# An Antibody Fv on the Helices of Tubulin-Specific Chaperone A

The target is tubulin-specific chaperone A from Mesangiospermae, a helper protein in tubulin folding. The sequence used may cover one domain of it.

Target sequence: MATLRSLKIKTSTCKRIVKELHSYEKEVEREAAKTADMKDKGADPYDLKQQENVLAESRMMIPDCRKRLEAALEDLKGILAELLEESDEKEGPEIDEARNTIAEVEQVFETTQA

The binder is an antibody Fv, a heavy variable domain (H:) paired with a light one (L:).

Starting design: VH: QVQLVQSGAEVKKPGASVKVSCKVSGYDDIGYNMHWVRQAPGKGLEWMGGFFAGYGKTIYAQKFQGRVTMTEDTSTDTAYMELSSLRSEDTAVYYCATSKPPRSWFSGFSPWGQGTLVTVSS VL: QSVVTQPPSVSAAPGQKVTISCSGSSSSISAPLASWYQQLPGTAPKLLIYDANKRPSGIPDRFSGSKSGTSATLGITGLQTGDEADYYCGTYDFPNKVWVFGGGTKLTVL

Folding the sequences together gives this model.
């Protein structure tokens, strides 16, 4: 059942996953730079192997996180559409935030596709 | 500041199930990875499982595979660990603990809940 | 299969220095994932060190961490009677994608 409470929860879920995705992207950037520096300086092979494991794990989180965000976006869009169809309420802070969040998430996917 | 508050102590008979709750408060908007760790009386820490928030998948330690289920209710910010087919060896304090995304190996486990004693006896 | 080993106990007098080792059986376990926890009697564990050598806010600098090869080390200087606790290392097992704790080390301050 579509409610304003459910809409707020789904909106918050999307916002949290976007922040998580950005955090993973920053980690990958940081760990990739560290790995490159270790190679340039001829780091101990054991230490480099461990850093390569760290980088590989960090990279795996991005496509998995994007799948979660895509599913959460679809869920948010669905509950918003249901709420607007079943209710005379077309405006309000929860509805505005949901629309803004959908736009933000779609921009995130658009930017990373470039 | 993030805090974890767990449900109270439980006494169970062998073969029963227990469901321990862990309520998260003071949550910032970054999110967290949730972990469950138990400690039998006089013994060390034993990781039971957790999930990686960006991965959306729960990983259970092999020892508990098939007996443990870890879930979260985002409407109440409460995580749950359910352990079934209890035996006397499952008597322990059960802790929830968080780590910051992306991965707990980056930040360690902090904070921890206060622990929930589960006693399994006839 | 990974095994993480700590000495079962260490002791030293107040004001002295002690080190606690954490050794992995697989090279993938003792990497920068080493974290250290203090457990005072009757309390939940508390994070002391993460990422091998970093301290969270509020942890005094007399607690330090280091690593070498497959081993990590917790160092405690200026020992106080309040440091008497169990200490655990934790690490990530990359092949199996699970967390592993050491068996714990009881620190006695004599």
């Amino acid at each position: 059942m579509a409610t304003l409470r459910s809409l707020k929860i789904k909106t918050s879920t999307c916002k949290r996953i976007v922040k998580e995705l950005h955090s993973y992207e920053k980690e990958v950037e940081r760990e990739a730079a560290k790995t490159a520096d270790m190679k340039d300086k001829g780091a101990d092979p054991y230490d480099l192997k461990q850093q390569e494991n760290v980088l590989a794990e960090s990279r795996m989180m991005i496509p998995d996180c994007r799948k979660r965000l895509e599913a959460a976006l679809e869920d948010l869009k669905g509950i918003l559409a249901e709420l607007l169809e079943e209710s005379d309420e077309k405006e309000g802070p929860e509805i505005d935030e949901a629309r803004n969040t959908i736009a933000e998430v779609e921009q995130v996917f658009e930017t990373t596709q470039a | 500041q993030v805090q974890l508050v767990q449900s109270g102590a439980e006494v169970k008979k062998p073969g029963a199930s227990v469901k321990v709750s862990c309520k998260v408060s003071g949550y910032d908007d970054i999110g967290y990875n949730m972990h469950w760790v138990r400690q039998a009386p006089g013994k060390g820490l034993e990781w039971m499982g957790g999930f990686f928030a960006g991965y959306g998948k729960t990983i259970y330690a092999q020892k508990f595979q098939g007996r443990v289920t870890m879930t979260e209710d985002t409407s109440t910010d409460t995580a749950y660990m359910e352990l079934s087919s209890l035996r006397s060896e499952d008597t322990a304090v059960y802790y929830c603990a968080t780590s910051k995304p992306p991965r707990s190996w980056f930040s360690g486990f902090s904070p921890w809940g206060q622990g929930t004693l589960v006693t399994v006896s006839s | 299969q990974s095994v993480v080993t700590q000495p079962p106990s260490v002791s030293a007098a107040p004001g002295q220095k002690v080190t606690i080792s954490c050794s992995g059986s697989s090279s993938s376990i003792s990497a920068p994932l080493a974290s250290w926890y203090q457990q005072l009697p009757g309390t939940a564990p508390k994070l002391l060190i993460y990422d091998a050598n970093k301290r969270p806010s509020g942890i005094p600098d007399r607690f330090s961490g280091s690593k070498s090869g497959t081993s990590a080390t917790l160092g405690i200087t200026g020992l106080q009677t309040g440091d008497e606790a169990d200490y655990y290392c934790g690490t990530y097992d990359f092949p199996n994608k699970v967390w592993v704790f050491g068996g714990g080390t009881k620190l006695t301050v004599l």

Nothing here was tested in the laboratory: structures and binding effects alike are a model's predictions. Residues are counted sequentially along each chain, not by an antibody scheme. Binder residues carry the prefix H: or L:, and residues without a prefix belong to the target.

In the starting model, the Fv lay across a helical surface rich in charged side chains, with a few greasy ones such as V54 and M61 among them. The heavy chain covered one side. In its first loop, H:D29 formed a salt bridge with K19. In its second, H:G54 made backbone hydrogen bonds to Y24 and C65, while H:Y55 rested against M61 and D64. In its third, H:P101 and H:P102 leaned on Y24, and H:P102 also reached E27.

The light chain covered the other side. L:F94, in its third loop, lay against N53, V54 and E57. Two lysines made salt bridges, L:K97 with E57 and L:K67 with D47. This was the first working design, and each step below changed one residue of the working design of the moment.

## 1. H:I30L

The first mutation was H:I30L, in the first heavy-chain loop, and computed binding stayed about level. H:I30 had only grazed R16 and K19. The leucine settled against K19, and elsewhere H:R103 picked up a salt bridge with E27 while H:P101 let go of Y24. Leucine and isoleucine are equally greasy and equal in size, so the swap probably offered the long, charged K19 little that was new. The working design was kept without it.

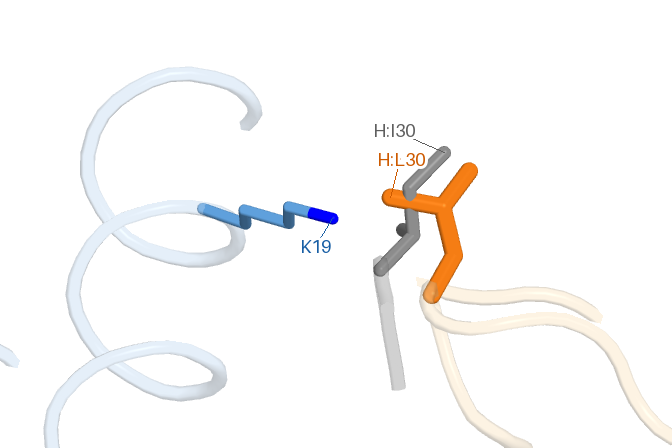
Close-up of H:I30L, with the old side chain in gray, the new one in orange and target residue K19 in blue. Each close-up shows one of several predicted models, with close polar atoms joined by dashes; the description keeps to bonds found in a majority of the models.

## 2. L:Y92H

In the third light-chain loop, L:Y92H made no clear difference to predicted binding. The tyrosine had sat at the edge of the interface, just touching E57. The histidine made a closer contact with that same acid. Since E57 was already engaged by L:F94 and L:K97, one more neighbor may have added little. The mutation was not carried forward.

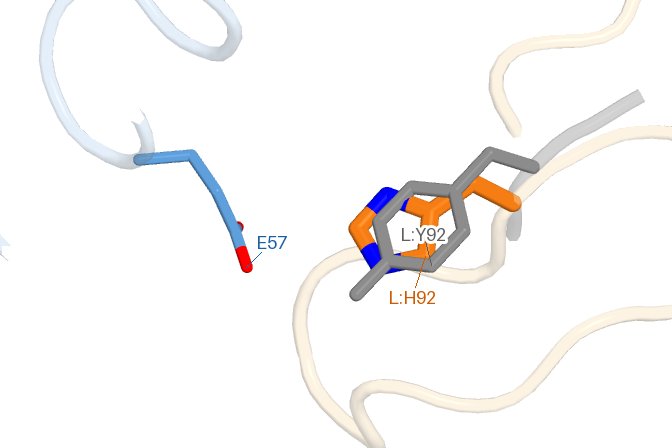
Close-up of L:Y92H, with target residue E57.

## 3. L:F94L

L:F94L, also in the third light-chain loop, was predicted to diminish binding. The phenylalanine had spread over N53, V54 and E57. No reliable placement emerged for the leucine, so its new contacts cannot be described. Leucine is greasy but lacks the broad, flat ring, and that lost surface is a likely reason for the decline. The working design kept L:F94.

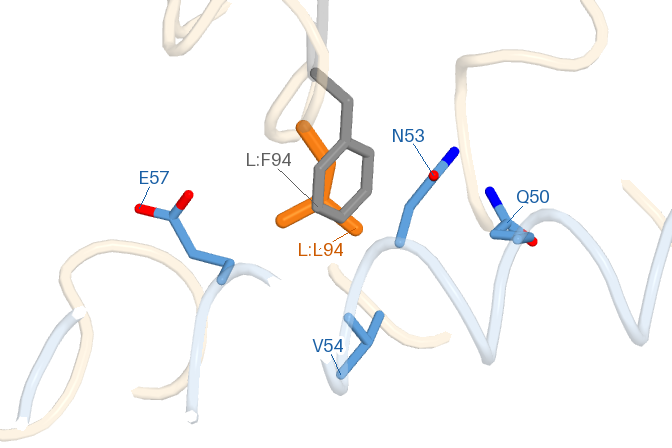
Close-up of L:F94L, with target residues Q50, N53, V54 and E57.

## 4. L:F94H

The next mutation, L:F94H, tried a different side chain at the same position, and the calculation disfavored it too. Again the phenylalanine's contacts with N53, V54 and E57 were the ones at stake, and again the replacement could not be placed with confidence. Histidine does have a ring, but a smaller and more polar one, probably a poorer partner for V54. L:F94 stayed in the working design.

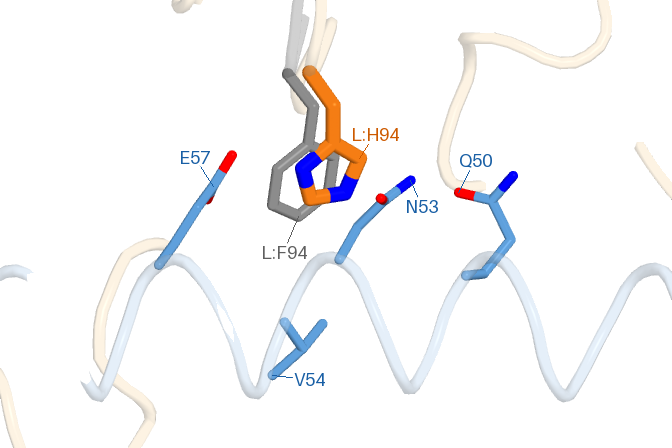
Close-up of L:F94H, with target residues Q50, N53, V54 and E57.

## 5. H:A53L

H:A53L enlarged a small residue in the second heavy-chain loop and left computed binding roughly where it was. H:A53 had met the target through its backbone, with a hydrogen bond to R68. That bond survived, and the leucine side chain also lay against E20 and R68. Both of those are charged, so a purely greasy side chain probably gained little from touching them. The alanine was retained.

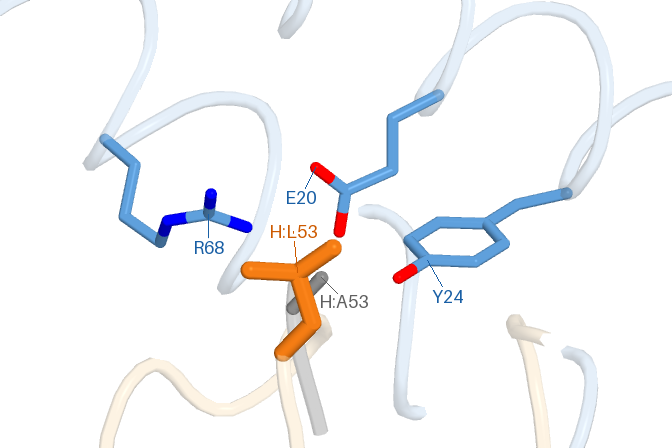
Close-up of H:A53L, with target residues E20, Y24 and R68.

## 6. L:P32Y

L:P32Y, in the first light-chain loop, was favored by the calculation, and it became part of the working design. The proline had done no more than brush Q50. The tyrosine lay against M38, D47, Q50 and Q51 and hydrogen-bonded to K34 and Q51. Nearby, L:L33 now touched V54 and H:F106 touched E57. Tyrosine joins a large ring to a polar hydroxyl, which plausibly suits a patch that mixes a greasy methionine with polar and charged side chains.

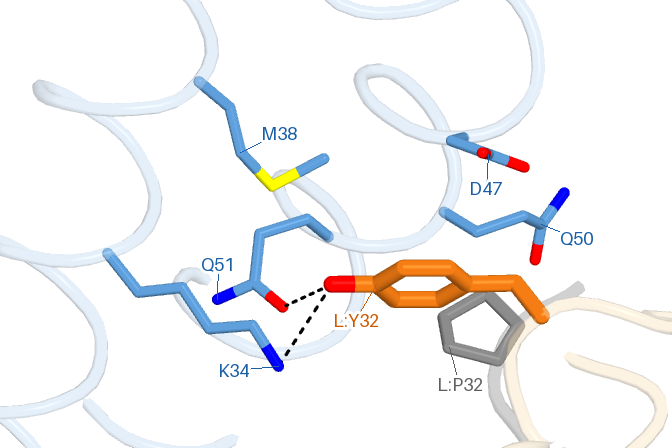
Close-up of L:P32Y, the old binder laid onto the new pose, with target residues K34, M38, D47, Q50 and Q51.

## 7. H:Y55P

Back in the second heavy-chain loop, H:Y55P raised computed binding again, and the working design took it on. Before the change, H:Y55 had hydrogen-bonded to E57 and rested against M60 and D64. The proline gave up that hydrogen bond but lay against Y24, M61, D64 and C65. Around it, H:K57 formed a salt bridge with D64, and H:N33 hydrogen-bonded to Y24. A compact side chain may have let this loop sit closer to the helices, though the model cannot say how much each new contact contributed.

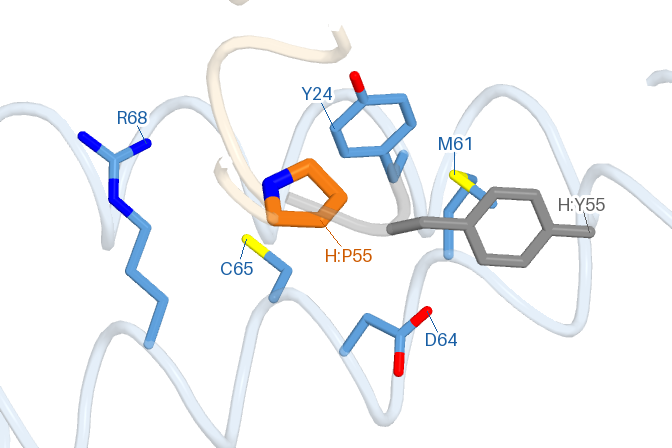
Close-up of H:Y55P, the old binder laid onto the new pose, with target residues Y24, M61, D64, C65 and R68.

## 8. L:Y32T

L:Y32T revisited the light-chain position changed in step 6, and computed binding fell sharply. The tyrosine had been lying against M38, D47, Q50 and Q51, with a hydrogen bond to Q51. The threonine only skimmed Q50. Threonine keeps a hydroxyl but has no ring, so the loss suggests that the bulk of the tyrosine mattered and that a polar group alone could not replace it. Some heavy-chain contacts also went, including the hydrogen bond from H:N33 to Y24. The working design kept L:Y32.

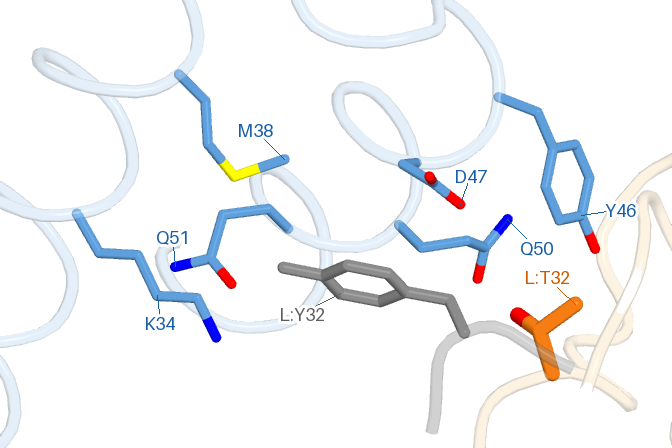
Close-up of L:Y32T, with target residues K34, M38, Y46, D47, Q50 and Q51.

## 9. H:F52I

H:F52I, in the second heavy-chain loop, was predicted to boost binding and joined the working design. Both side chains rested against M61, so the direct contact hardly changed in kind. Elsewhere, the backbone of H:G31 gained a hydrogen bond to E20, while H:N33 lost its bond to Y24. Isoleucine is smaller than phenylalanine yet still greasy, which may fit better beside M61, but the contacts alone do not fully account for the gain.

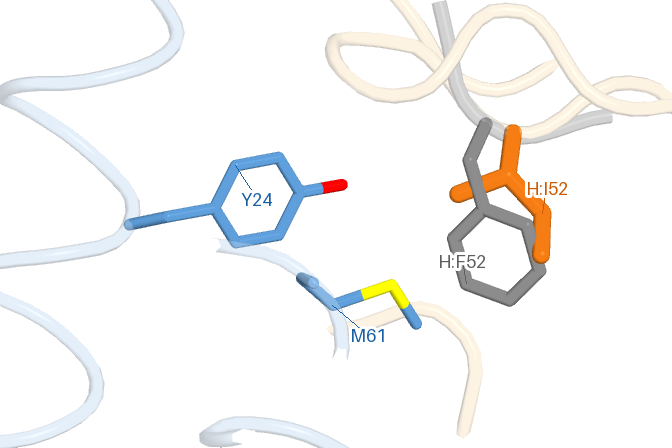
Close-up of H:F52I, with target residues Y24 and M61.

## 10. H:Y32F

H:Y32F removed a hydroxyl from the first heavy-chain loop, and predicted binding held steady. Neither the tyrosine nor the phenylalanine had a lasting contact with the target. With no partner for the hydroxyl on the chaperone, its removal would be expected to matter little. The working design went on with H:Y32.

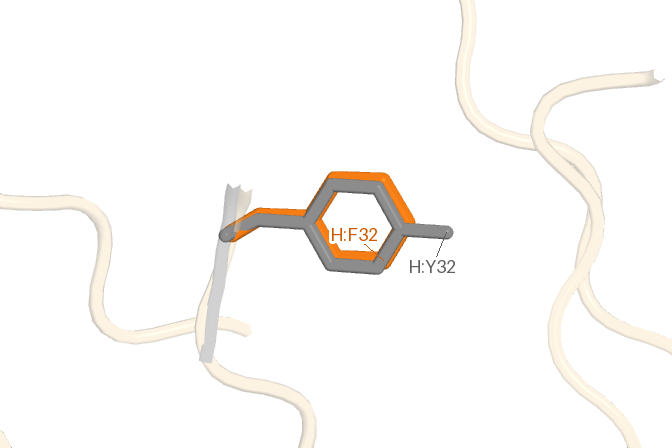
Close-up of H:Y32F, where no target residue is close enough to be drawn.

## 11. H:G54D

H:G54D gave the second heavy-chain loop an acidic side chain, and the computed effect was a large loss. The glycine had made backbone hydrogen bonds to E20 and R68. The aspartate did form a salt bridge with R68, as opposite charges should. In exchange, H:P55 lost its contacts with Y24 and M61, and H:G31 lost its hydrogen bond to E20. The likeliest reading is that a side chain here disturbed the close fit of the loop, at a cost one salt bridge did not repay. The glycine remained.

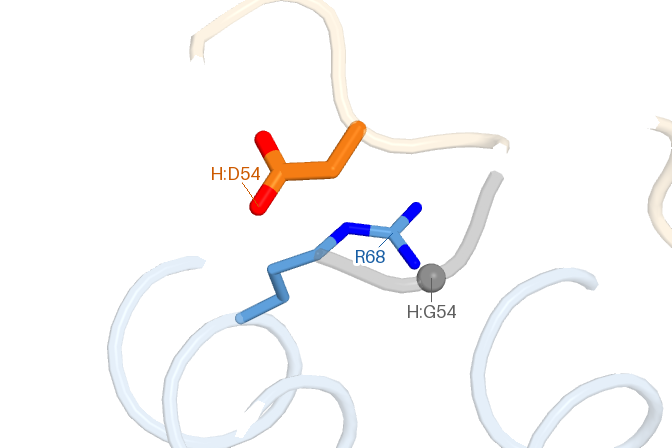
Close-up of H:G54D, the old binder laid onto the new pose, with target residue R68.

## 12. H:P102G

H:P102G, in the third heavy-chain loop, brought no real change in computed binding. The proline by now had only a loose touch on E27 and R30. The glycine, with no side chain to offer, made a backbone hydrogen bond to Y24, and H:R103 moved against E27. A weak contact was traded for other modest ones, which may be why the balance held. H:P102 was left in place.

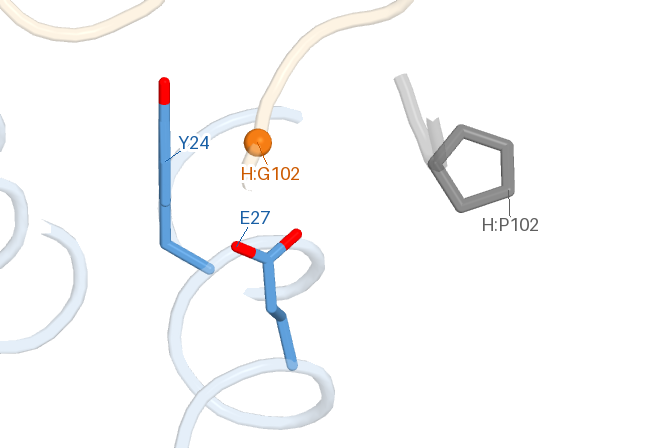
Close-up of H:P102G, the old binder laid onto the new pose, with target residues Y24 and E27.

## 13. L:L33W

L:L33W put a much larger side chain beside L:Y32 in the first light-chain loop, and the calculation disfavored it. Leucine and tryptophan both rested against V54, so the added size won no new partner. Meanwhile L:Y32 lost its contact with M38. The bulky ring may have crowded its neighbor. The working design kept the leucine.

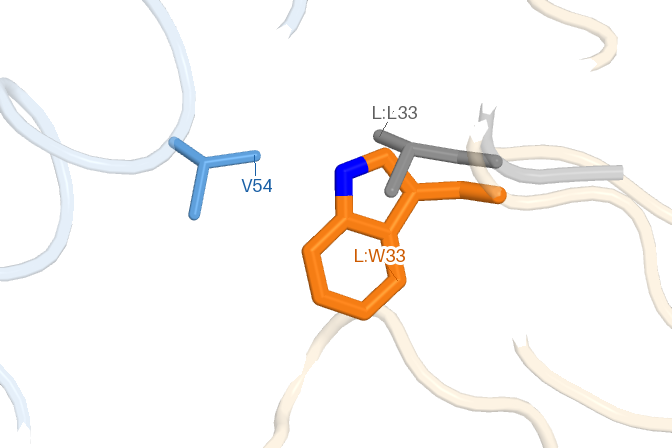
Close-up of L:L33W, with target residue V54.

## 14. H:G54E

H:G54E tested a longer acid at the glycine of step 11, and again predicted binding dropped heavily. The glutamate formed salt bridges with both R16 and R68. Even so, H:P55 came away from Y24 and M61, and the backbone of H:G31 lost its bond to E20, just as with aspartate. The shared pattern suggests that the fit of the loop was worth more than the added charge pairing. H:G54 stayed.

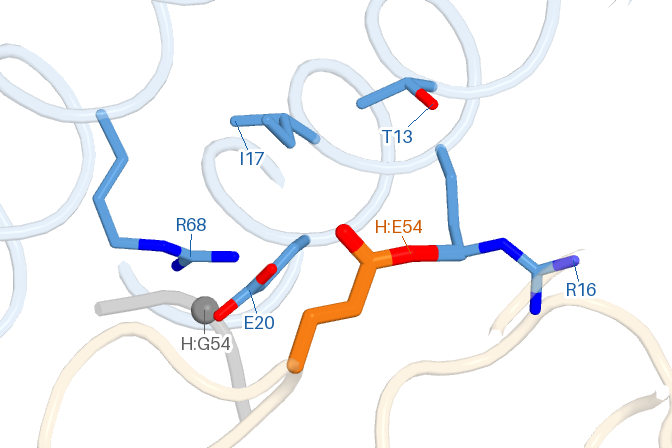
Close-up of H:G54E, the old binder laid onto the new pose, with target residues T13, R16, I17, E20 and R68.

## 15. L:F94W

L:F94W returned to the third light-chain loop with a larger aromatic residue, and computed binding was essentially unchanged. The tryptophan kept the phenylalanine's contacts with N53, V54 and E57 and added a hydrogen bond to Q50. Both side chains offer a broad, greasy ring, which probably explains why one could stand in for the other. The working design held on to L:F94.

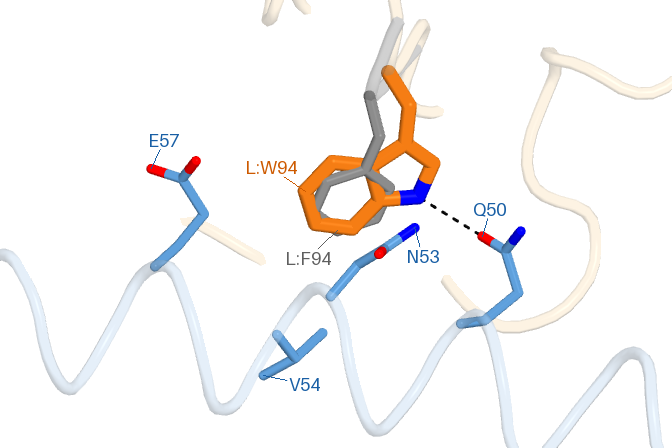
Close-up of L:F94W, with target residues Q50, N53, V54 and E57.

## 16. H:F106M

H:F106M replaced a ring with a flexible, greasy chain in the third heavy-chain loop, and predicted binding came out about even. Phenylalanine and methionine both lay against V54 and E57. L:Y32 lost its touch on M38, with no clear penalty. At this spot, greasy bulk seems to have served as well as a ring. The mutation was not adopted.

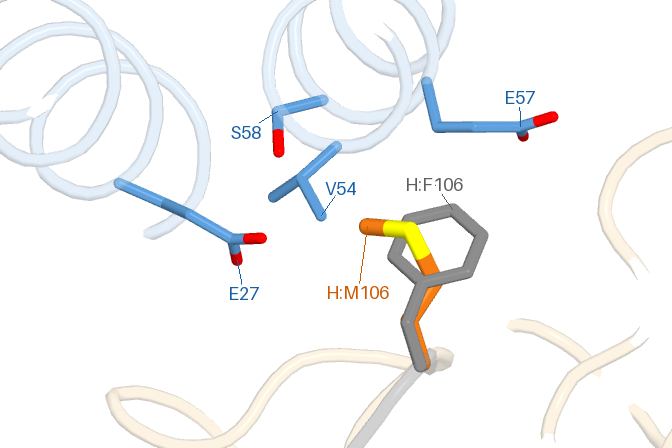
Close-up of H:F106M, with target residues E27, V54, E57 and S58.

## The final design

The best design overall was the one reached at step 9, carrying L:P32Y, H:Y55P and H:F52I. Its computed binding was far better than that of the starting design, and the model was moderately confident in its interface.

Final design: VH: QVQLVQSGAEVKKPGASVKVSCKVSGYDDIGYNMHWVRQAPGKGLEWMGGFIAGPGKTIYAQKFQGRVTMTEDTSTDTAYMELSSLRSEDTAVYYCATSKPPRSWFSGFSPWGQGTLVTVSS VL: QSVVTQPPSVSAAPGQKVTISCSGSSSSISAYLASWYQQLPGTAPKLLIYDANKRPSGIPDRFSGSKSGTSATLGITGLQTGDEADYYCGTYDFPNKVWVFGGGTKLTVL

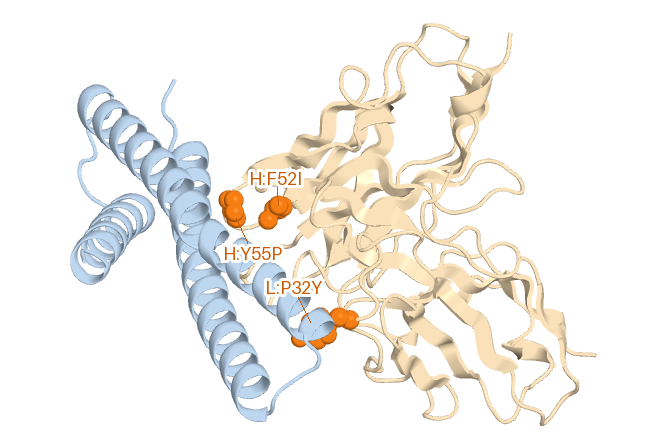
The whole final complex, with the target in pale blue, the binder in pale orange and the side chains that differ from the start as orange spheres.

## What this target wants from a binder

The predictions favor a light chain that brings large rings to the helices. At L:32, tyrosine was preferred to both proline and threonine, in reach of K34, M38, D47, Q50 and Q51. At L:94, beside N53, V54 and E57, phenylalanine and tryptophan were equally good, while leucine and histidine were worse. Between them, L:L33 is better left as leucine than enlarged to tryptophan.

On the heavy chain, the second loop favors compact residues. Proline at H:55 was preferred to tyrosine against Y24, M61 and D64, and isoleucine at H:52 to phenylalanine beside M61. H:G54 should stay glycine rather than become an acid: aspartate and glutamate both found arginine partners and still fared badly. Uncharged replacements were not tried there.

Other positions were tolerant of the changes tried. H:I30, H:A53, H:P102, H:F106 and L:Y92 each accepted one substitution with little predicted effect, as did H:Y32, which does not steadily touch the target.

The charged surface also invites salt bridges. In the final model, H:D29 pairs with K19, H:K57 with D64, H:D77 with R16, L:K67 with D47 and L:K97 with E57. None of these was mutated, so their worth is inferred from charge alone. L:K54 sits near K34, a like charge that may be unhelpful, though this too was untested. The broader lesson is that a new contact, even a salt bridge, is predicted to help only if the surrounding loop keeps its fit.